The starting design is a 94-residue helical minibinder that lies against a YchJ family protein from an unclassified Glaciecola. The target sequence may represent a single domain.

Target: MNQPQNCPCGSQQTFKLCCEPFICGLQVPATAEQLMRSRYSAYATLAYQYIADTYAELPRATLDANTLAAHDKATQWKALEVLQAQGDTVSFKAYYLADGQYYCMHEISQFVKENGQWRYLKGEMQNGAGKLDIGRNSACPCNSGKKFKRCCASA

Starting design: SEKEKEEEEAKEELDEGIEALEKSIKFMNKKQKKLAEKILKLKDLLFKDFDDKKAAEYAEEISEEAREHPYPGHHGIFFFILGAAFRLLELREQ

Co-folded model of the target and the binder:
Amino acid sequence: MNQPQNCPCGSQQTFKLCCEPFICGLQVPATAEQLMRSRYSAYATLAYQYIADTYAELPRATLDANTLAAHDKATQWKALEVLQAQGDTVSFKAYYLADGQYYCMHEISQFVKENGQWRYLKGEMQNGAGKLDIGRNSACPCNSGKKFKRCCASA
Amino acid sequence: SEKEKEEEEAKEELDEGIEALEKSIKFMNKKQKKLAEKILKLKDLLFKDFDDKKAAEYAEEISEEAREHPYPGHHGIFFFILGAAFRLLELREQ
């Protein structure tokens, strides 16, 4: 199975130089945006322990890596678009394929610092979130300049 | 008191999470909407009926269902609300 050379989070850097150091514990995210991007990359690379460990204390009480793994096995993360990141808040769109259908996750996420480290607290969905009603010949929502069928719709 | 302050903080977090859930529910798929509606009913058990035993049993049932039928993108709001609800119930039991 081929893996992309660029980081899944869309930073234009390689995974090894972008999100992998955070996911493997070599570095600690310095901003909420870095944490958010690393959590997206962790979903894309099936690093569920990192996702579970980086939830804030309150939501973490009802989570574990096994639950997250069972949840995400059929999901294919296609693209991430960070719209705005300021302080403890990140607004983004993430596009994914699940059950043969395309979805947009459009969220304003809130983060907090716990013991000096950023953690994901919660998010609020925004307009455009949910099931995508996109024609195969329409422009891809990731802004690649390609048709949907030749971009995010490709397996 | 410190307990009363902690209960108020947990209630405020729960209210904030439920507000975000209510704004999010129209974007959810069918399974997520059913879970969200159960969480909204949990609010009534906690703040209208004050039936903490029933609320705790219901919250645990919702948590188990969320773990069995997960969808990406919505766990953060569900688990935030459930965490706040369990924290509130723990404080009120004391």
């Amino acid at each position: 199975m081929n893996q992309p050379q660029n980081c899944p989070c869309g930073s234009q850097q390689t995974f090894k130089l972008c999100c992998e150091p955070f996911i493997c514990g070599l570095q600690v995210p310095a901003t909420a945006e870095q944490l958010m991007r690393s959590r997206y990359s962790a979903y894309a690379t099936l690093a569920y322990q990192y996702i579970a460990d980086t939830y804030a204390e309150l939501p973490r009480a009802t989570l574990d890596a096994n639950t997250l793994a069972a949840h995400d096995k059929a999901t294919q993360w296609k693209a991430l678009e960070v719209l705005q990141a300021q302080g403890d808040t990140v607004s983004f769109k993430a596009y994914y394929l699940a059950d043969g259908q395309y979805y947009c996750m459009h969220e304003i996420s809130q983060f907090v610092k716990e013991n000096g480290q950023w953690r994901y607290l919660k998010g609020e969905m925004q307009n455009g979130a949910g099931k995508l009603d996109i024609g195969r010949n329409s422009a891809c929502p990731c802004n690649s300049g390609k048709k949907f069928k030749r971009c995010c719709a490709s397996a | 008191s410190e307990k009363e302050k902690e209960e108020e903080e947990a209630k405020e977090e729960l209210d904030e999470g439920i507000e975000a859930l209510e704004k999010s529910i129209k974007f959810m798929n069918k399974k997520q909407k059913k879970l969200a509606e159960k969480i909204l009913k949990l609010k009534d058990l906690l703040f209208k009926d004050f039936d903490d035993k029933k609320a705790a049993e219901y919250a645990e049932e919702i948590s188990e269902e969320a773990r069995e039928h997960p969808y990406p993108g919505h766990h953060g709001i569900f688990f935030f609300i459930l965490g706040a609800a369990f924290r509130l119930l723990e404080l009120r039991e004391q």

Binder helix 1 runs along the target strand bearing Lys122, Glu124 and Met125 and reaches the following loop. Helices 3 and 4 face the target's helical region around Leu58, Pro59 and Thr62, and the loop between them approaches target His71 and Trp77. All structures and binding outcomes here are computational estimates, and none has been measured. Each variant is built on the baseline, the best design up to that point, and compared with it.

## Variant 1: position 76

With p.Gly76Tyr, predicted affinity for the target falls sharply. Binder Gly76, in helix 4, only grazes target Tyr55, Tyr120, Leu121 and Lys122, and the tyrosine variant yields no reliable bound structure. Glycine probably allows a close approach that leaves no room for a ring.

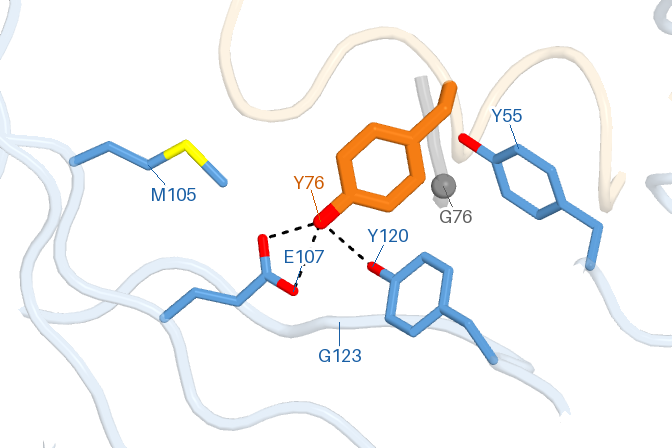
The p.Gly76Tyr site with target Tyr55, Met105, Glu107, Tyr120 and Gly123, showing the old side chain in gray, the new one in orange and target residues in blue. Each close-up shows one of several predicted models, with close polar atoms joined by dashes; a bond that most other predictions lack is treated as absent in the text.

## Variant 2: positions 63 and 80

In the p.Ser63Leu and p.Phe80Tyr variant, the modelled association is stronger than in the baseline. In helix 3, Leu63 reaches target Thr62, where serine had no consistent partner. In helix 4, Tyr80 keeps the phenylalanine's contacts with target Leu58, Leu121 and Lys122 and adds Pro59. Binder Ala66 and Phe79 gain backbone hydrogen bonds to target His71 and Thr62, respectively, and Phe79 also meets His71. Broader packing may explain the gain, but neither mutation can be credited alone. Both enter the baseline.

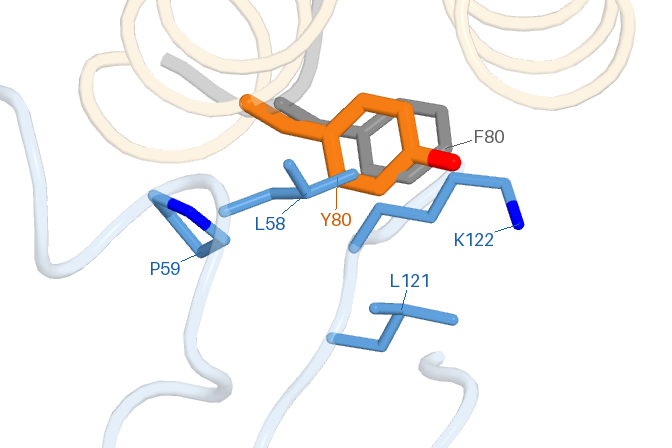
The p.Phe80Tyr site with target Leu58, Pro59, Leu121 and Lys122.

## Variant 3: position 74

The p.His74Phe variant should bind less tightly than the baseline. Phenylalanine in this binder loop rests against target Met125, which histidine only brushes in the baseline, and binder His75 gains contact with target Leu68. These additions do not explain the decline. His74 stays.

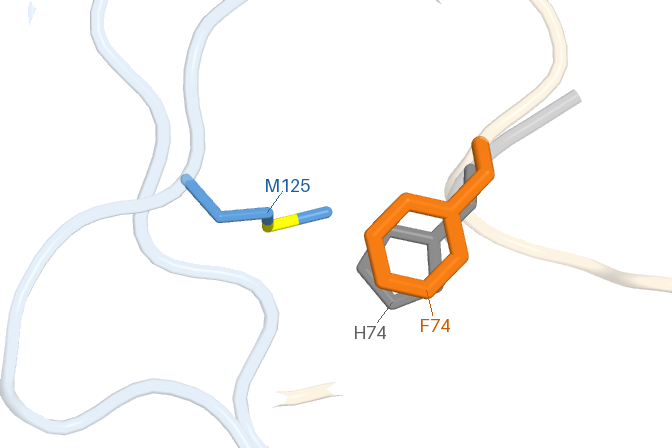
The p.His74Phe site with target Met125.

## Variant 4: position 24

Following p.Ser24Arg, the complex is predicted to be less stable. Ser24, in binder helix 1, touches target Met125 and hydrogen-bonds to its backbone. Arginine keeps the touch but trades that bond for one to the target Gly123 backbone and a salt bridge with Glu107. The short serine bond may be worth more than interactions that require immobilizing a long, charged side chain. Ser24 is retained.

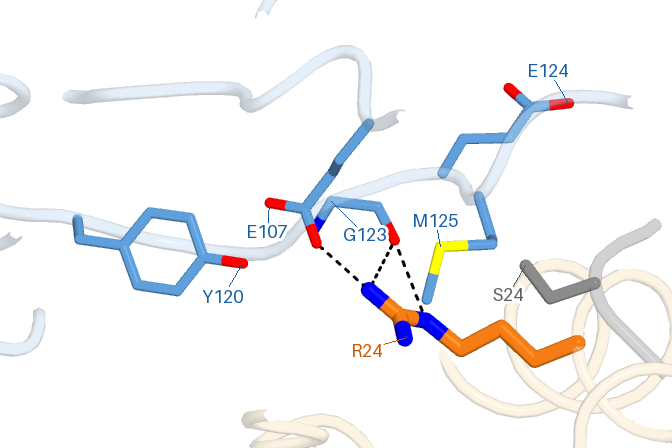
The p.Ser24Arg site with target Glu107, Tyr120, Gly123, Glu124 and Met125.

## Variant 5: position 79

With p.Phe79Ile, computed affinity drops steeply. Phe79, in binder helix 4, spans target Pro59, Thr62, Leu63, Thr67 and His71, and its backbone hydrogen-bonds to Thr62. Isoleucine retains only Pro59 and Leu63, suggesting that a shorter, branched side chain cannot replace the flat ring. The baseline is unchanged.

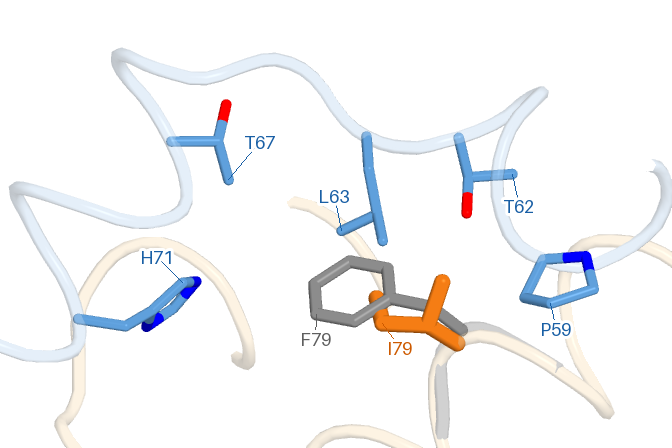
The p.Phe79Ile site with target Pro59, Thr62, Leu63, Thr67 and His71.

## Variant 6: positions 84 and 86

In the p.Ala84Gly and p.Phe86Ala variant, predicted binding is weaker than in the baseline. Binder position 84 stays marginally in contact with target Leu58, while Ala86 gives up the ring's contact with target Thr62. Binder Phe79 also stops packing against Thr62, and Arg67 loses its hydrogen bond to that residue's backbone. Either reduced coverage of Thr62 or a glycine loosening helix 4 could be responsible. Neither mutation is kept.

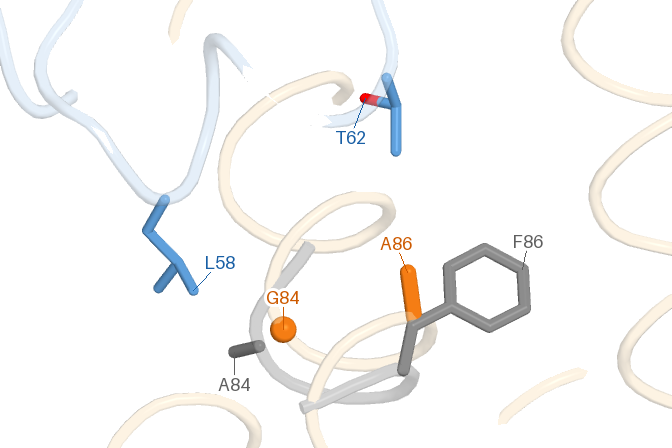
The p.Phe86Ala and p.Ala84Gly sites with target Leu58 and Thr62.

## Variant 7: position 27

The p.Phe27Tyr variant should bind about as well as the baseline. Both rings lie against target Met125, Gln126, Asn127 and Ala129 from binder helix 1. The tyrosine adds a hydrogen bond to the Asn127 backbone, which may merely replace one with water. Phe27 remains.

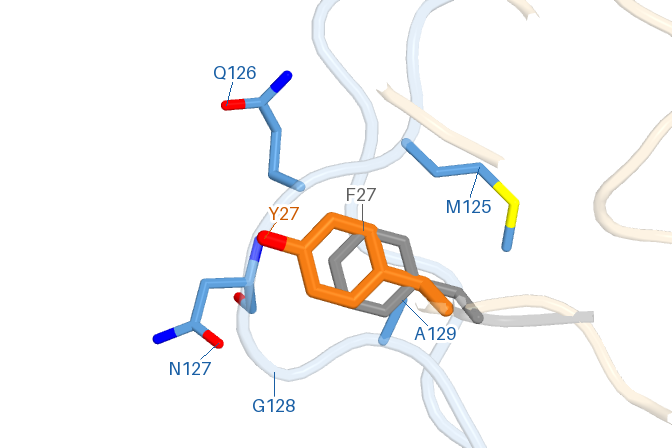
The p.Phe27Tyr site with target Met125 through Ala129.

## Variant 8: positions 63 and 79

Following p.Leu63Lys and p.Phe79Tyr, the modelled complex is less stable. Binder Lys63 still meets target Thr62. Tyr79 keeps target Pro59 and Leu63 and gains Tyr55, but loses Thr62, Thr67, His71 and the backbone hydrogen bond. Binder Arg67 loses its bond to the Thr62 backbone, and Tyr80 leaves Pro59. The added hydroxyl may displace the ring, although the lysine could also contribute. Both mutations are dropped.

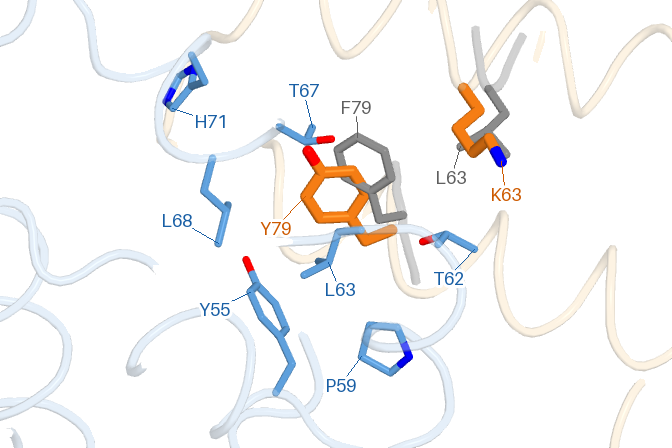
The p.Phe79Tyr and p.Leu63Lys sites with target Tyr55, Pro59, Thr62, Leu63, Thr67, Leu68 and His71.

## Variant 9: position 27

With p.Phe27Lys, expected affinity declines. Lysine reaches target Gln126 and Asn127 but, unlike the ring, misses Met125 and Ala129. Further away, binder Phe79 loses its contacts with target Thr62 and His71. A flexible, charged chain appears to anchor helix 1 less well than either aromatic residue, and Phe27 is kept.

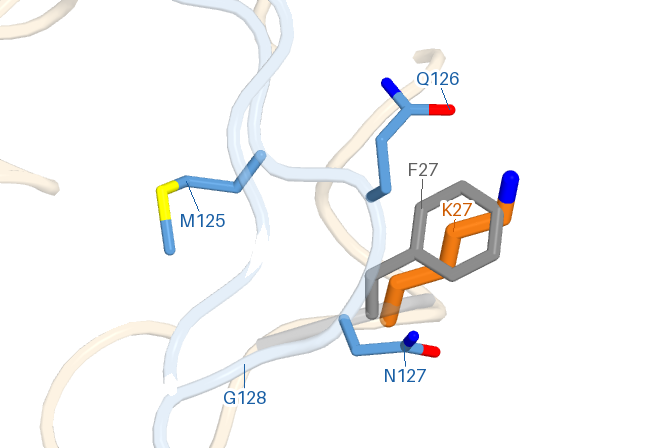
The p.Phe27Lys site with target Met125 through Gly128, with the old binder laid onto the new pose.

## Variant 10: position 16

In the p.Glu16Gln variant, the computed interaction is weaker than in the baseline. Glu16, in binder helix 1, forms a salt bridge with target Lys122, whereas glutamine makes only glancing contact. Because the side chains are similar in size, the lost charge is the likely cause. Glu16 stays.

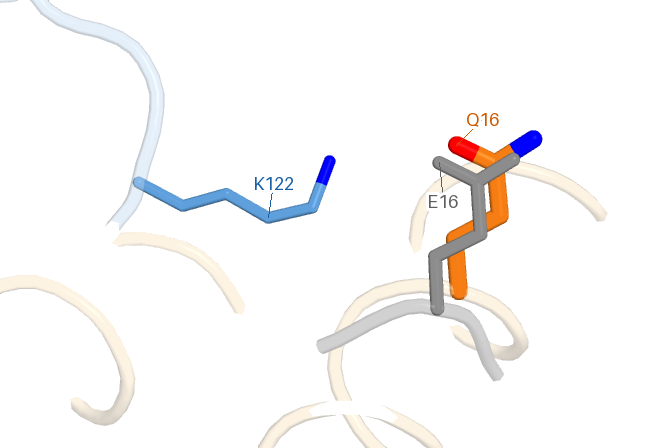
The p.Glu16Gln site with target Lys122.

## Variant 11: positions 27 and 71

The p.Phe27Met and p.Tyr71His variant should bind less tightly than the baseline. Like lysine, Met27 keeps only target Gln126 and Asn127, and binder Ser24 also stops packing against Met125. In the binder loop, tyrosine skims target His71, while the new histidine skims both that residue and Tyr96. The result fits an aromatic preference at position 27 but does not isolate it. Neither mutation carries forward.

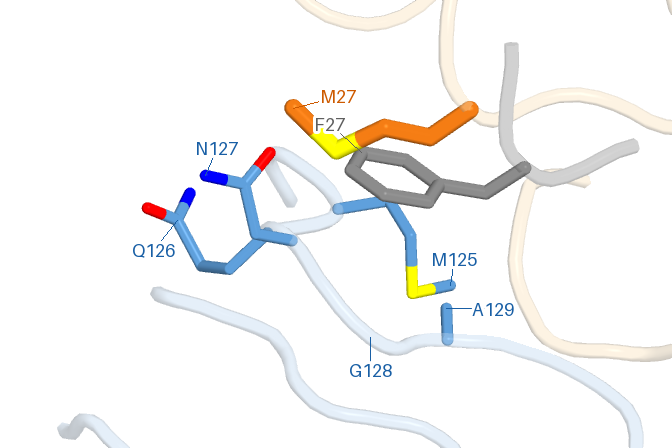
The p.Phe27Met site with target Met125 through Ala129.

## Variant 12: position 71

Following p.Tyr71Pro, the complex is predicted to be more stable. Proline gives up the tyrosine's faint contact with target His71 and has no consistent partner itself. However, binder Met28 now meets target Met125, Pro70 meets Ala70, and the Gly73 backbone hydrogen-bonds to target Thr75. Proline restricts backbone rotation and may hold the loop in a shape that suits its neighbours. It joins the baseline.

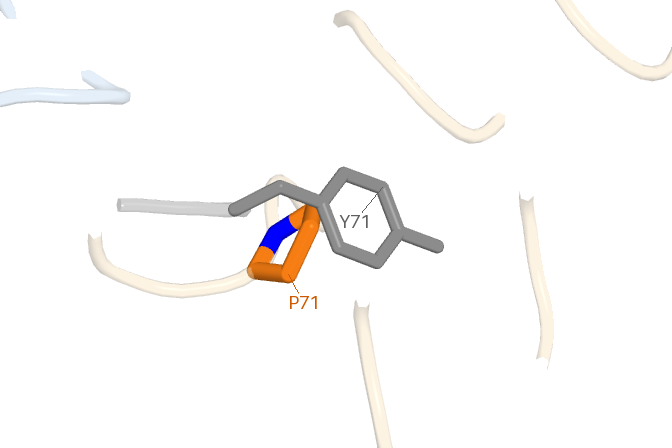
The p.Tyr71Pro site, with no target residue close enough to be drawn.

## Variant 13: position 77

With p.Ile77Val, predicted affinity decreases. Ile77, in binder helix 4, rests on target Lys122, but the shorter valine only brushes Gly123. Binder Ala20, Met28 and Pro70 also lose target Glu124, Met125 and Ala70, respectively. Isoleucine's extra carbon seems to help seat the binder along the strand, and Ile77 is retained.

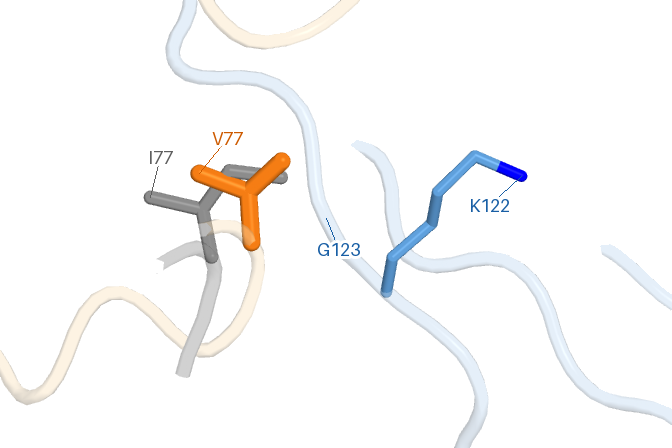
The p.Ile77Val site with target Lys122 and Gly123.

## Variant 14: position 66

In the p.Ala66Arg variant, modelled binding is weaker than in the baseline. The backbone of Ala66, in binder helix 3, hydrogen-bonds to target His71, while arginine finds no lasting partner. Binder Pro72 gains target Tyr96, but Met28 loses Met125, and hydrogen bonds from binder Gly73 and His74 to target Thr75 and Tyr120 disappear. The bulky side chain may disturb the adjoining loop. Ala66 stays.

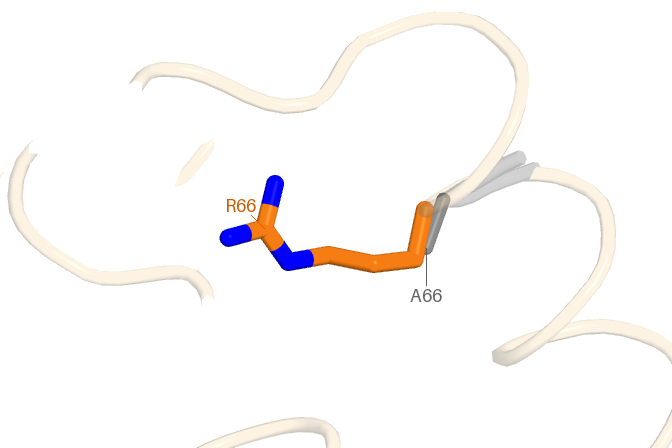
The p.Ala66Arg site, with no target residue close enough to be drawn.

## Variant 15: position 69

The p.His69Leu variant should bind more tightly than the baseline. Histidine in this binder loop has no regular target contact, and leucine only grazes target His71, but the pose shifts. Binder Glu68 gains target His71, and Pro71 gains Tyr43 and Asp72. Meanwhile, binder Phe27 leaves target Ala129, and Pro70 leaves Ala70 and His71. The benefit probably comes from reseating the loop. The mutation is kept.

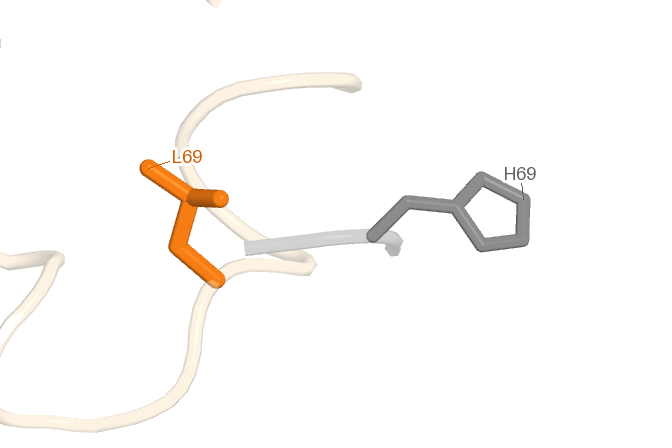
The p.His69Leu site, with the old binder laid onto the new pose and no target residue close enough to be drawn.

## Final design and target preferences

The best design combines p.Ser63Leu, p.His69Leu, p.Tyr71Pro and p.Phe80Tyr. It is predicted to bind far better than the starting design, with a confidently modelled interface.

Final design: SEKEKEEEEAKEELDEGIEALEKSIKFMNKKQKKLAEKILKLKDLLFKDFDDKKAAEYAEEILEEARELPPPGHHGIFFYILGAAFRLLELREQ

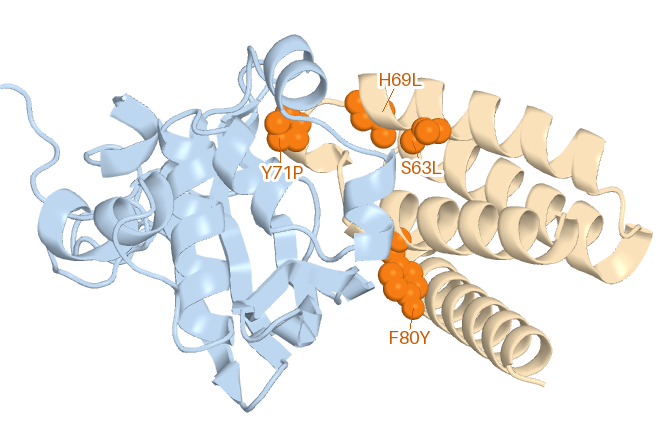
The final complex, with the target in pale blue, the binder in pale orange and side chains that differ from the start as orange spheres.

Along the target strand, the predictions favor a negative charge at binder position 16 for Lys122, serine at 24 for the Met125 backbone, an aromatic ring at 27 and isoleucine at 77. Against the target's helical region, they favor phenylalanine at binder position 79, although its final contacts narrow to Pro59 and Leu63. Binder Leu63, Tyr80 and Phe86 cover target Thr62 and Leu58, but their support comes only from paired mutations. In the binder loop, the predictions favor Leu69 and Pro71, apparently for the shape they give it, together with His74.

They disfavor bulk at binder position 76, arginine at 24 or 66, loss of charge at 16, and smaller or flexible replacements at 27, 77 and 79. An added contact or hydrogen bond does not by itself improve predicted binding.